Edits to a nanobody at its interface with YsmB

The target is YsmB, a putative HTH-type transcriptional regulator from Bacillales, possibly represented by a single domain: MAEAGILSYEMTGKMEKQLRLISSVIKETGRQMLKEYNLSPPQFIALQWISEKNGITIGELSSFMYFPFSTTTDLVDRIEEREFVKRVRDENDKRLVRIYLLPKGEESIKAVIRKRQEYLNTKFADFTEEEIAQFQDGLNKLYTEIRKDF

The starting binder is a nanobody of 123 residues: QVQLQESGGGLVQPGGSLRLSCAASGFTISDYAMSWVRQAPGEGREWVSDIFPGDGMTFYADSVKGRFTIARDNVKNTLYLLMDSLKSDDTAVYYCARLPPFDIFPKDPYSHWGQGTQVTVSS

This is the structural model for those sequences.
């Protein structure tokens, strides 16, 4: 039985390029919101790691970001000063400092995502409801196939 | 401190129904993509269902589509899995998990998950 293999190399190549471009543009739109929060891209990535790893240490963050320890400390200093995060000394090990996301940090992450959503909404302005539904169905199928690998 | 606690598992006959619950604390459940995964004895983890943050778009593995429903109650900060038409193949430990933000690329997307709840469908 012929399967998805009837999909030509050229069609898959076009889809890969379009998906990569679309993703890049959507992410770039979010960078405008970073300027409004006075956040650099590395600071924003750090906020997401802190959000993901509850109570992450400076050493762990340094490892995840591939930054030297001193660079990571400086980065955390800046985002703590602006109240995106807070440091809490570990009660059992005074050498450990754990980093927690504050409401402003959480709000900045949400704001970036909402800006991306708003951008995407403007691009669907000329789509019919049926065209949007068909596009969503295709995305859902691809998501489901990729999700099986995790 | 992020914590997830599953409950509602048990022994059920084929064709029966169960509702699993996952109480979340330390974060707002509607702000994250949430997932159910299961693990049968001697097998790897199998993805069951996702619910996206915000408006809650849902996704299901082919093996459970049409039989299971993922839902959340934002007031109780609780995730649910409503399981209907249960089969012996559904026997597994079911885990609730919080997925990471999409902008970071962790190798293990299930760093936040609960203790699990056993579902046994007697054949």
């Amino acid at each position: 039985m012929a399967e998805a293999g009837i999909l030509s190399y050229e069609m898959t190549g076009k889809m890969e390029k379009q998906l990569r471009l679309i993703s890049s543009v959507i992410k770039e739109t979010g960078r405008q919101m970073l300027k409004e929060y006075n956040l650099s891209p590395p600071q924003f990535i750090a906020l997401q790691w802190i959000s993901e790893k509850n109570g992450i240490t400076i050493g762990e963050l340094s490892s995840f970001m591939y930054f030297p320890f001193s660079t990571t400390t400086d980065l955390v200093d800046r985002i703590e000063e602006r109240e995106f995060v807070k440091r809490v000394r570990d009660e059992n090990d005074k050498r450990l400092v754990r980093i927690y996301l504050l409401p402003k940090g959480e709000e900045s992450i949400k704001a970036v995502i909402r800006k991306r959503q708003e951008y995407l909404n403007t691009k669907f302005a000329d789509f019919t409801e049926e065209e949007i539904a068909q596009f969503q169905d295709g995305l859902n199928k691809l998501y489901t196939e990729i999700r099986k690998d995790f | 401190q992020v914590q997830l606690q599953e409950s509602g598992g048990g022994l059920v006959q084929p064709g029966g129904s169960l509702r699993l619950s996952c109480a979340a604390s330390g974060f707002t459940i509607s702000d994250y993509a949430m997932s159910w995964v299961r693990q049968a004895p001697g097998e790897g983890r199998e993805w069951v269902s996702d619910i996206f943050p915000g408006d809650g778009m849902t996704f299901y593995a082919d093996s459970v589509k049409g039989r299971f429903t993922i839902a959340r109650d934002n007031v109780k900060n609780t995730l649910y899995l409503l399981m209907d038409s249960l089969k012996s193949d559904d026997t597994a430990v079911y885990y609730c998990a919080r997925l990471p933000p999409f902008d970071i690329f962790p190798k293990d997307p299930y760093s936040h998950w609960g203790q699990g709840t056993q579902v046994t469908v007697s054949s």

Numbering is sequential along each chain and follows no antibody scheme. All structures and outcomes here come from prediction rather than measurement.

The site is largely helical and has two parts. In the starting model, the binder's CDR3 lies against target Q48, W49, S51 and E52, while CDR2 and nearby binder residues gather around target Y143 and R147. Each step edits the reference, meaning the best design so far, initially the starting nanobody.

1. P106I replaces a CDR3 proline that only grazes target W49. The variant is predicted to bind about as tightly as the reference, which stays unchanged. Isoleucine rests against W49, but binder D103 and Y110 lose hydrogen bonds to target Q48 and the F150 backbone, respectively, perhaps cancelling the nonpolar gain.

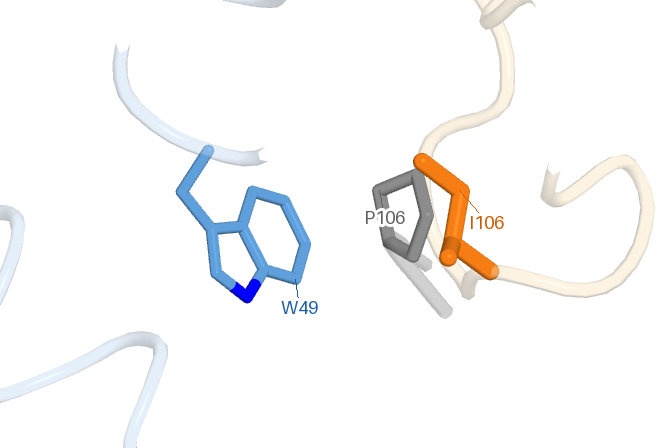
P106I beside target W49, with the old side chain gray, the new one orange and the target blue. Here and below, any dashes link polar atoms that lie close in one sampled model; the text goes by what most predictions agree on, which may be fewer bonds.

2. P100N changes a CDR3 proline lying against target E52. Introduced into the reference, it produces a predicted loss in binding and is dropped. Asparagine still touches E52, but binder Y110 and H112 lose hydrogen bonds to the target backbone, suggesting that the rigid proline helps position the loop.

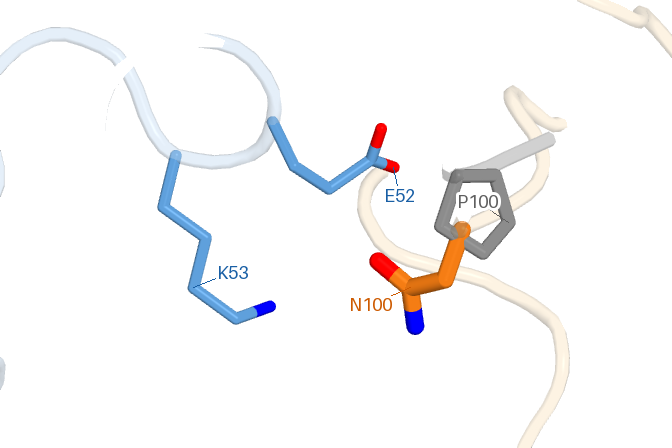
P100N with target E52 and K53.

3. D50S/Y110N alters two partners of target R147. In CDR2, D50 forms a salt bridge with it and a hydrogen bond to target Y143; in CDR3, Y110 packs against and hydrogen-bonds to target R147 and F150. The variant is predicted to bind far less strongly and is discarded. It cannot be placed reliably on the target. Removing both a countercharge and an aromatic neighbor from R147 is a plausible cause.

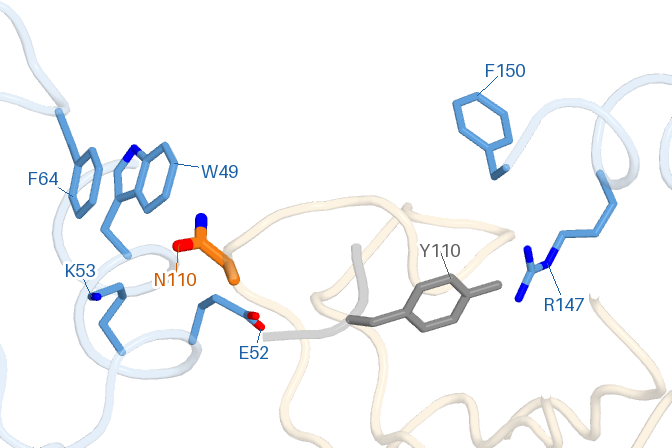
Y110N, laid onto the reference pose, with target W49, E52, R147 and F150.

4. P106N puts a polar amide where proline brushes target W49. The prediction is a probable impairment, and the reference stands. Asparagine hydrogen-bonds to target E52, while binder W47 loses contact with target T144 and binder D103 its hydrogen bond to target Q48. P106I also breaks the latter bond without a net penalty, so the difference may be that a nonpolar side chain better suits W49.

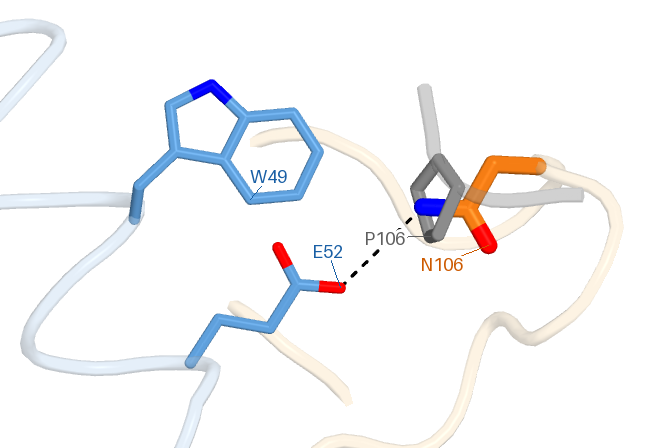
P106N with target W49 and E52.

5. Y32F/D50L/F59S changes the CDR1 tyrosine that hydrogen-bonds to target S51, the aspartate paired with target R147, and a CDR2 ring lying on target N140 and Y143. Relative to the reference, it is expected to bind far worse and is set aside. No dependable binding geometry emerges. The loss of charge beside R147 may matter, but no edit is isolated.

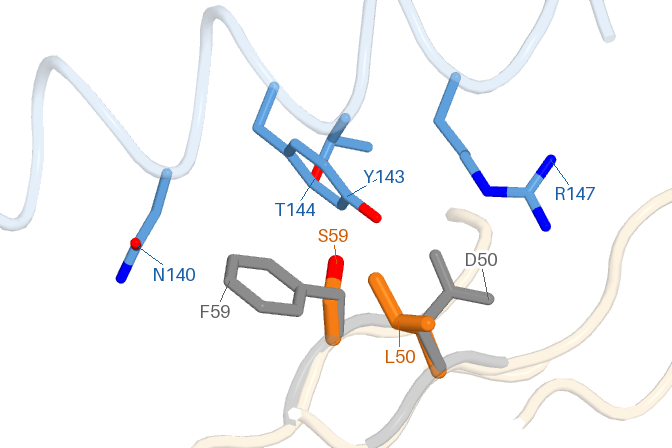
F59S and D50L, laid onto the reference pose, with target N140, Y143, T144 and R147.

6. P101R replaces another CDR3 proline resting on target E52. The modelled complex is tighter, and the variant becomes the reference. Arginine forms a salt bridge with target E106, hydrogen-bonds to S51 and lies against I113, while its backbone bonds to E52. Binder F102 also gains packing against target F44, Q48 and I109, although binder D103 releases target Q48 and R116. A long aliphatic stem with a positive tip seems to suit this mixed nonpolar and acidic surface.

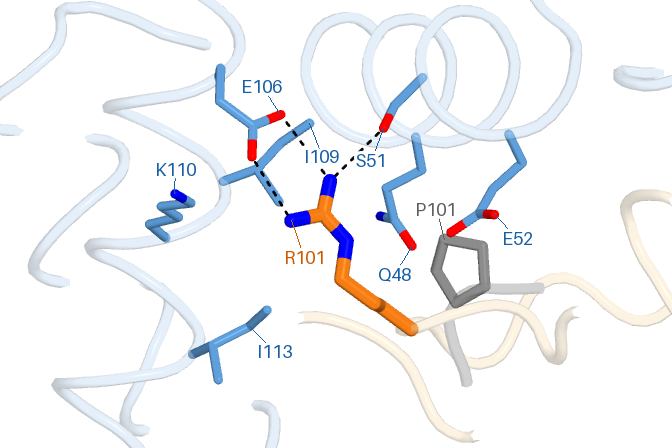
P101R with target S51, E52, E106, I109 and I113.

7. D31Y/D103L/I104V replaces two aspartates, now paired with target K110 and K27 respectively, and shortens an isoleucine lying on target Q48, W49 and E52. Together the edits produce a large predicted loss in binding and are not kept. Binder Y31 and V104 find no lasting partner, and L103 only skims target E52. The missing salt bridges and packing could each contribute.

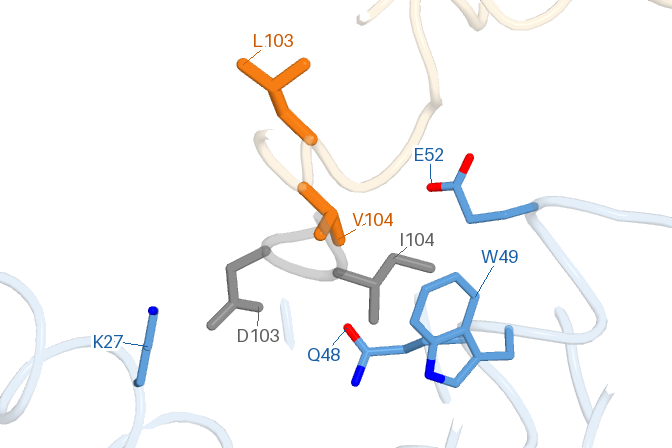
I104V and D103L with target K27, Q48, W49 and E52.

8. F102L/S111T changes a CDR3 ring seated among target F44, Q48, I109 and I113, and a serine in marginal contact with target E52. The variant is predicted to bind more strongly and becomes the reference. Leucine keeps the ring's partners, and threonine settles against E52. Binder R101 gains target I109, while binder D103 switches its salt bridge from target K27 to R116 and bonds through its backbone to Q48. The smaller leucine may let the loop seat better, though threonine's added methyl could also be responsible.

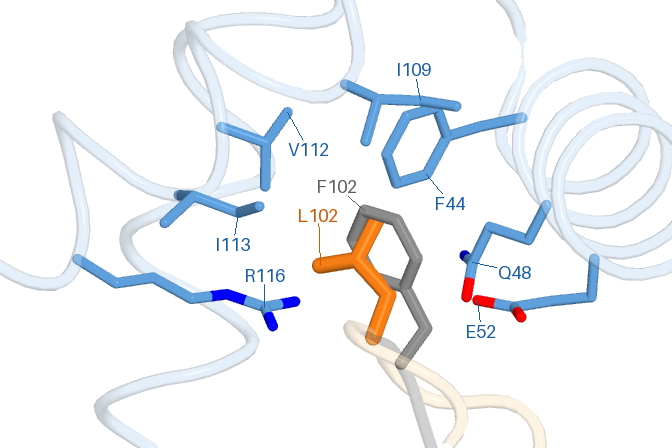
F102L with target F44, Q48, I109, I113 and R116.

9. S35F/F52N/D103I alters a CDR1 serine hydrogen-bonded to target R147, a CDR2 ring on target Y143, and the aspartate contacting target K27, Q48 and R116. Severe impairment is predicted, so the reference is retained. The model cannot settle on a placement. Crowding near R147, reduced aromatic packing and a missing charge are all possible causes.

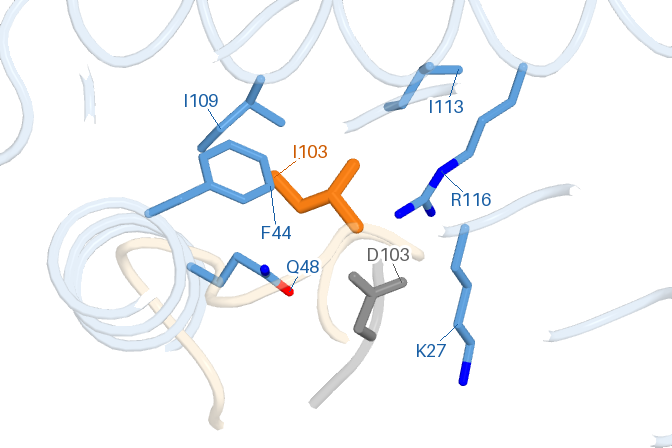
D103I, laid onto the reference pose, with target K27, F44, Q48 and R116.

10. S35T/L99V changes the serine bonded to target R147 and a CDR3 leucine lightly touching target E52, Y143 and R147. Relative to the reference, it is expected to bind far worse and is dropped. Threonine keeps the hydrogen bond, and valine still grazes E52 and R147, so the local contacts explain little. Binder R101 loses target I109 and I113, and binder L102 loses I109, suggesting that one or both beta-branched residues disturb the seating of CDR3.

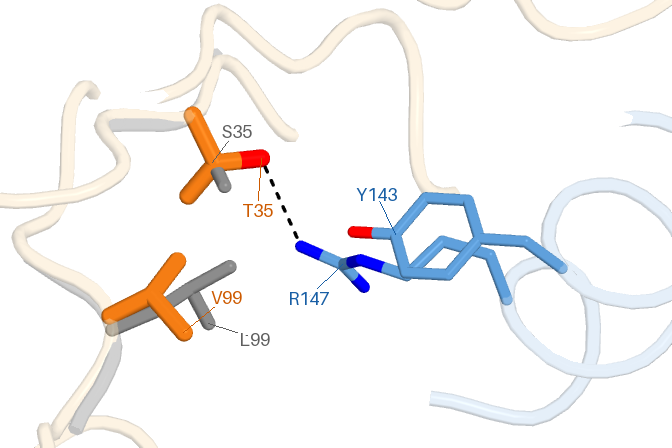
L99V and S35T with target Y143 and R147.

11. D31K/D50A reverses a CDR1 charge that pairs with target K110 near E106, and removes the carboxylate engaging target Y143 and R147. The computed complex is far weaker, and neither edit is kept. No trustworthy pose is found. Lysine may repel K110, and R147 again lacks its acidic partner, but these effects cannot be separated.

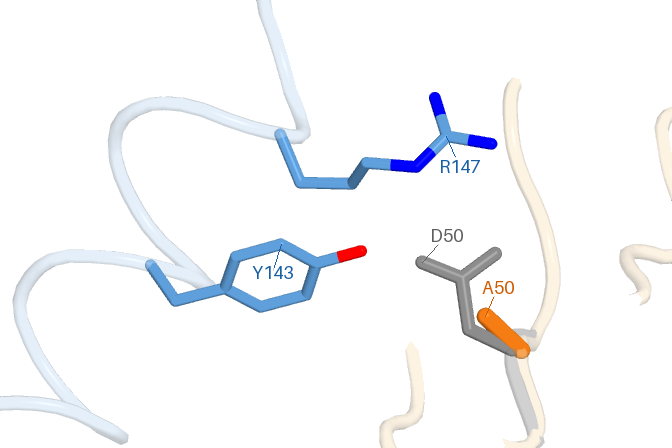
D50A, laid onto the reference pose, with target Y143 and R147.

12. S35T/D103R enlarges the serine beside target R147 and reverses the charge paired with target R116. Introduced into the reference, it produces a large predicted loss and is discarded. The binder's placement is uncertain. Repulsion from R116 is plausible, although S35T, shared with step 10, may contribute.

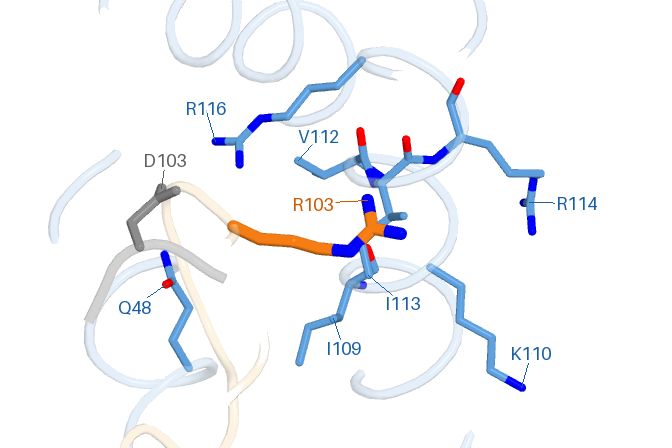
D103R, laid onto the reference pose, with target Q48, I113 and R116.

13. M57Q/R98A/L102W changes a CDR2 methionine touching target Q136, a CDR3 arginine that pairs with target E52 and bonds to the S51 and E52 backbone, and the leucine among target F44, Q48, I109 and I113. The variant is predicted to bind far less strongly and is not retained. Glutamine hydrogen-bonds to target N140, and tryptophan additionally reaches target S51, E52, V112 and R116. Alanine, however, has no stable partner, and binder R101 loses its packing. The new contacts apparently cannot repay the removal of R98, possible crowding by tryptophan, or both.

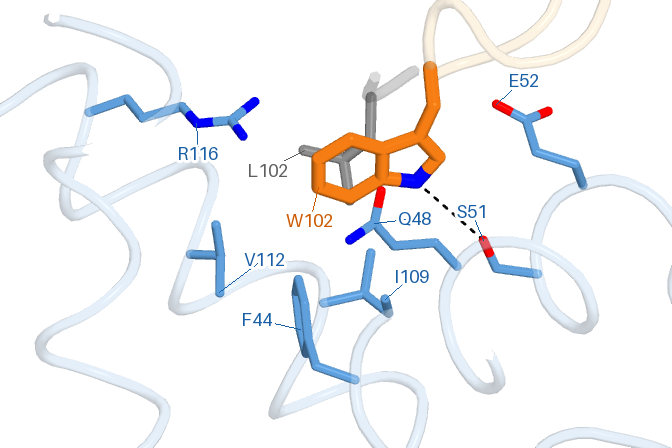
L102W with target F44, Q48, S51, E52, I109, V112 and R116.

14. R101W/L102T replaces both residues covering target I109 and I113, including the partner of target E106. The prediction is a probable wash, leaving the reference in place. The binder shifts, with tryptophan against target Y143 and threonine against target Q48 and W49. Binder L99 and P100 gain packing on target R147 and W49, respectively, which may help offset the lost salt bridges to target E106 and K110.

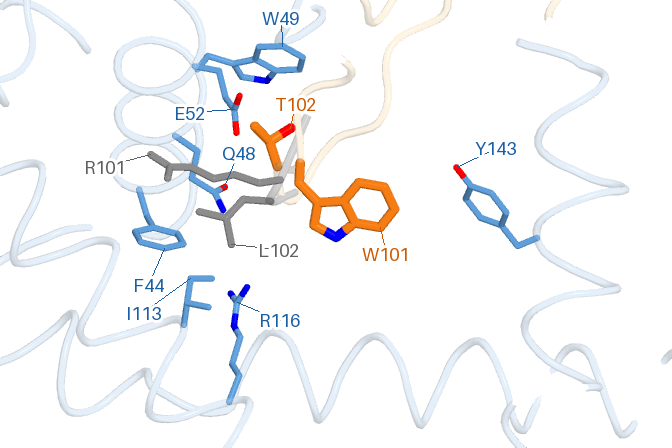
R101W and L102T with target F44, Q48, W49, E52, I113 and Y143.

15. D55G/F59Q/P109L changes the ring lying on target N140 and Y143, plus a CDR2 aspartate and a CDR3 proline that lack persistent target contacts. Relative to the reference, it is predicted to bind better, and all three edits are carried forward. Glutamine preserves the packing and adds a hydrogen bond to target T144, while leucine reaches target F150. Either addition may outweigh the contacts lost with target Q136 and K148, and an indirect effect of glycine remains possible.

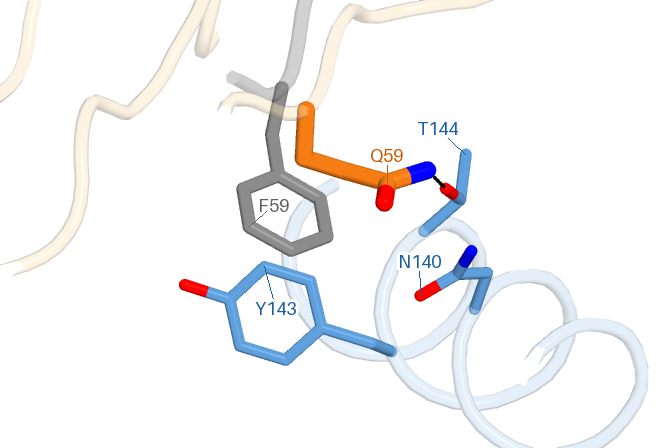
F59Q with target N140, Y143 and T144.

16. D108E/Y110N lengthens a CDR3 aspartate at the edge of target F150 and replaces the tyrosine engaging target R147 and F150. The modelled complex is far weaker, and the reference stands. In a shifted pose, glutamate has no consistent partner and asparagine merely brushes target F64. As in step 3, losing the tyrosine is a likely but unisolated cause.

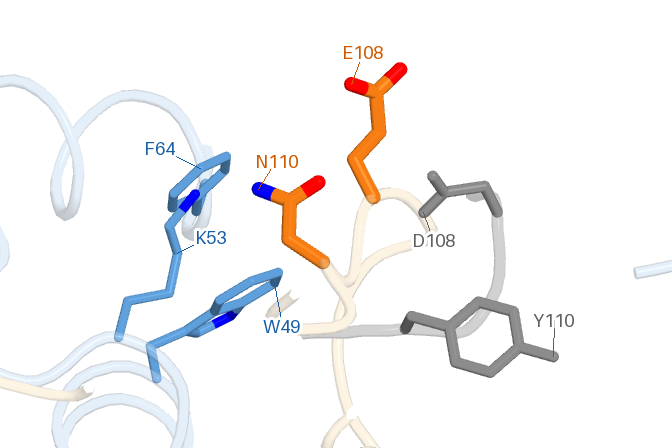
Y110N and D108E with target W49, K53 and F64, the old binder laid onto the new pose.

17. R101M/D103R changes the residues that form salt bridges with target E106 and R116, respectively. The pair produces a predicted loss in binding and is not kept. Methionine lies against target I109, K110 and I113 but makes no polar bonds. The new arginine pairs with target E52, which binder R98 releases, suggesting that it displaces an existing interaction while both original salt bridges are forfeited.

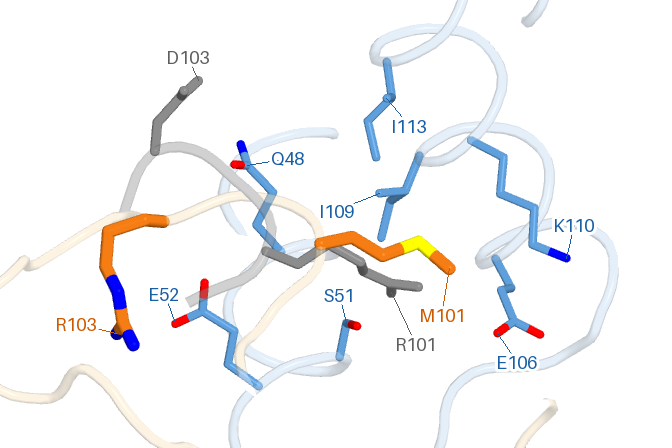
R101M and D103R with target E52, E106, I109, K110 and I113.

The best design overall comes from step 15, carries D55G/F59Q/P101R/F102L/P109L/S111T, and is predicted to bind far better than the start, with a confidently modelled interface: QVQLQESGGGLVQPGGSLRLSCAASGFTISDYAMSWVRQAPGEGREWVSDIFPGGGMTQYADSVKGRFTIARDNVKNTLYLLMDSLKSDDTAVYYCARLPRLDIFPKDLYTHWGQGTQVTVSS

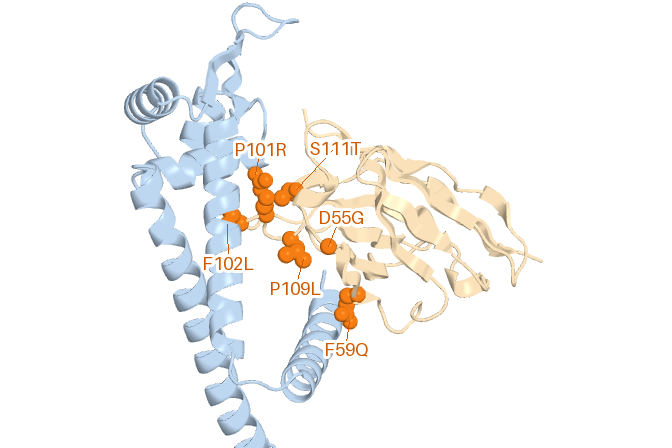
The whole final complex, with the target pale blue, the binder pale orange and the side chains that differ from the start as orange spheres.

The predictions favor a binder that holds both parts of the site. Around target Y143, R147 and F150, they favor an acid at binder position 50, a small hydroxyl side chain at 35, and aromatic rings at 52 and 110. An amide at 59 and a leucine at 109 extend this patch through target T144 and F150.

Across the other part, they favor arginines at binder positions 98 and 101 facing target E52 and E106, an aspartate at 103 facing target R116, and another at 31 facing target K110. Medium-sized nonpolar residues suit 102, against target F44, I109 and I113, and 104, against target W49. Of the retained edits, only P101R shows its benefit alone, and R101W/L102T offers a comparable alternative in a shifted pose.

The predictions disfavor asparagine in place of binder P100 or P106. They also disfavor removing binder D50, D103 or Y110 or enlarging S35, although that evidence comes from combined edits. Added bulk or a new hydrogen bond offers little expected benefit when it unseats the contacts around it.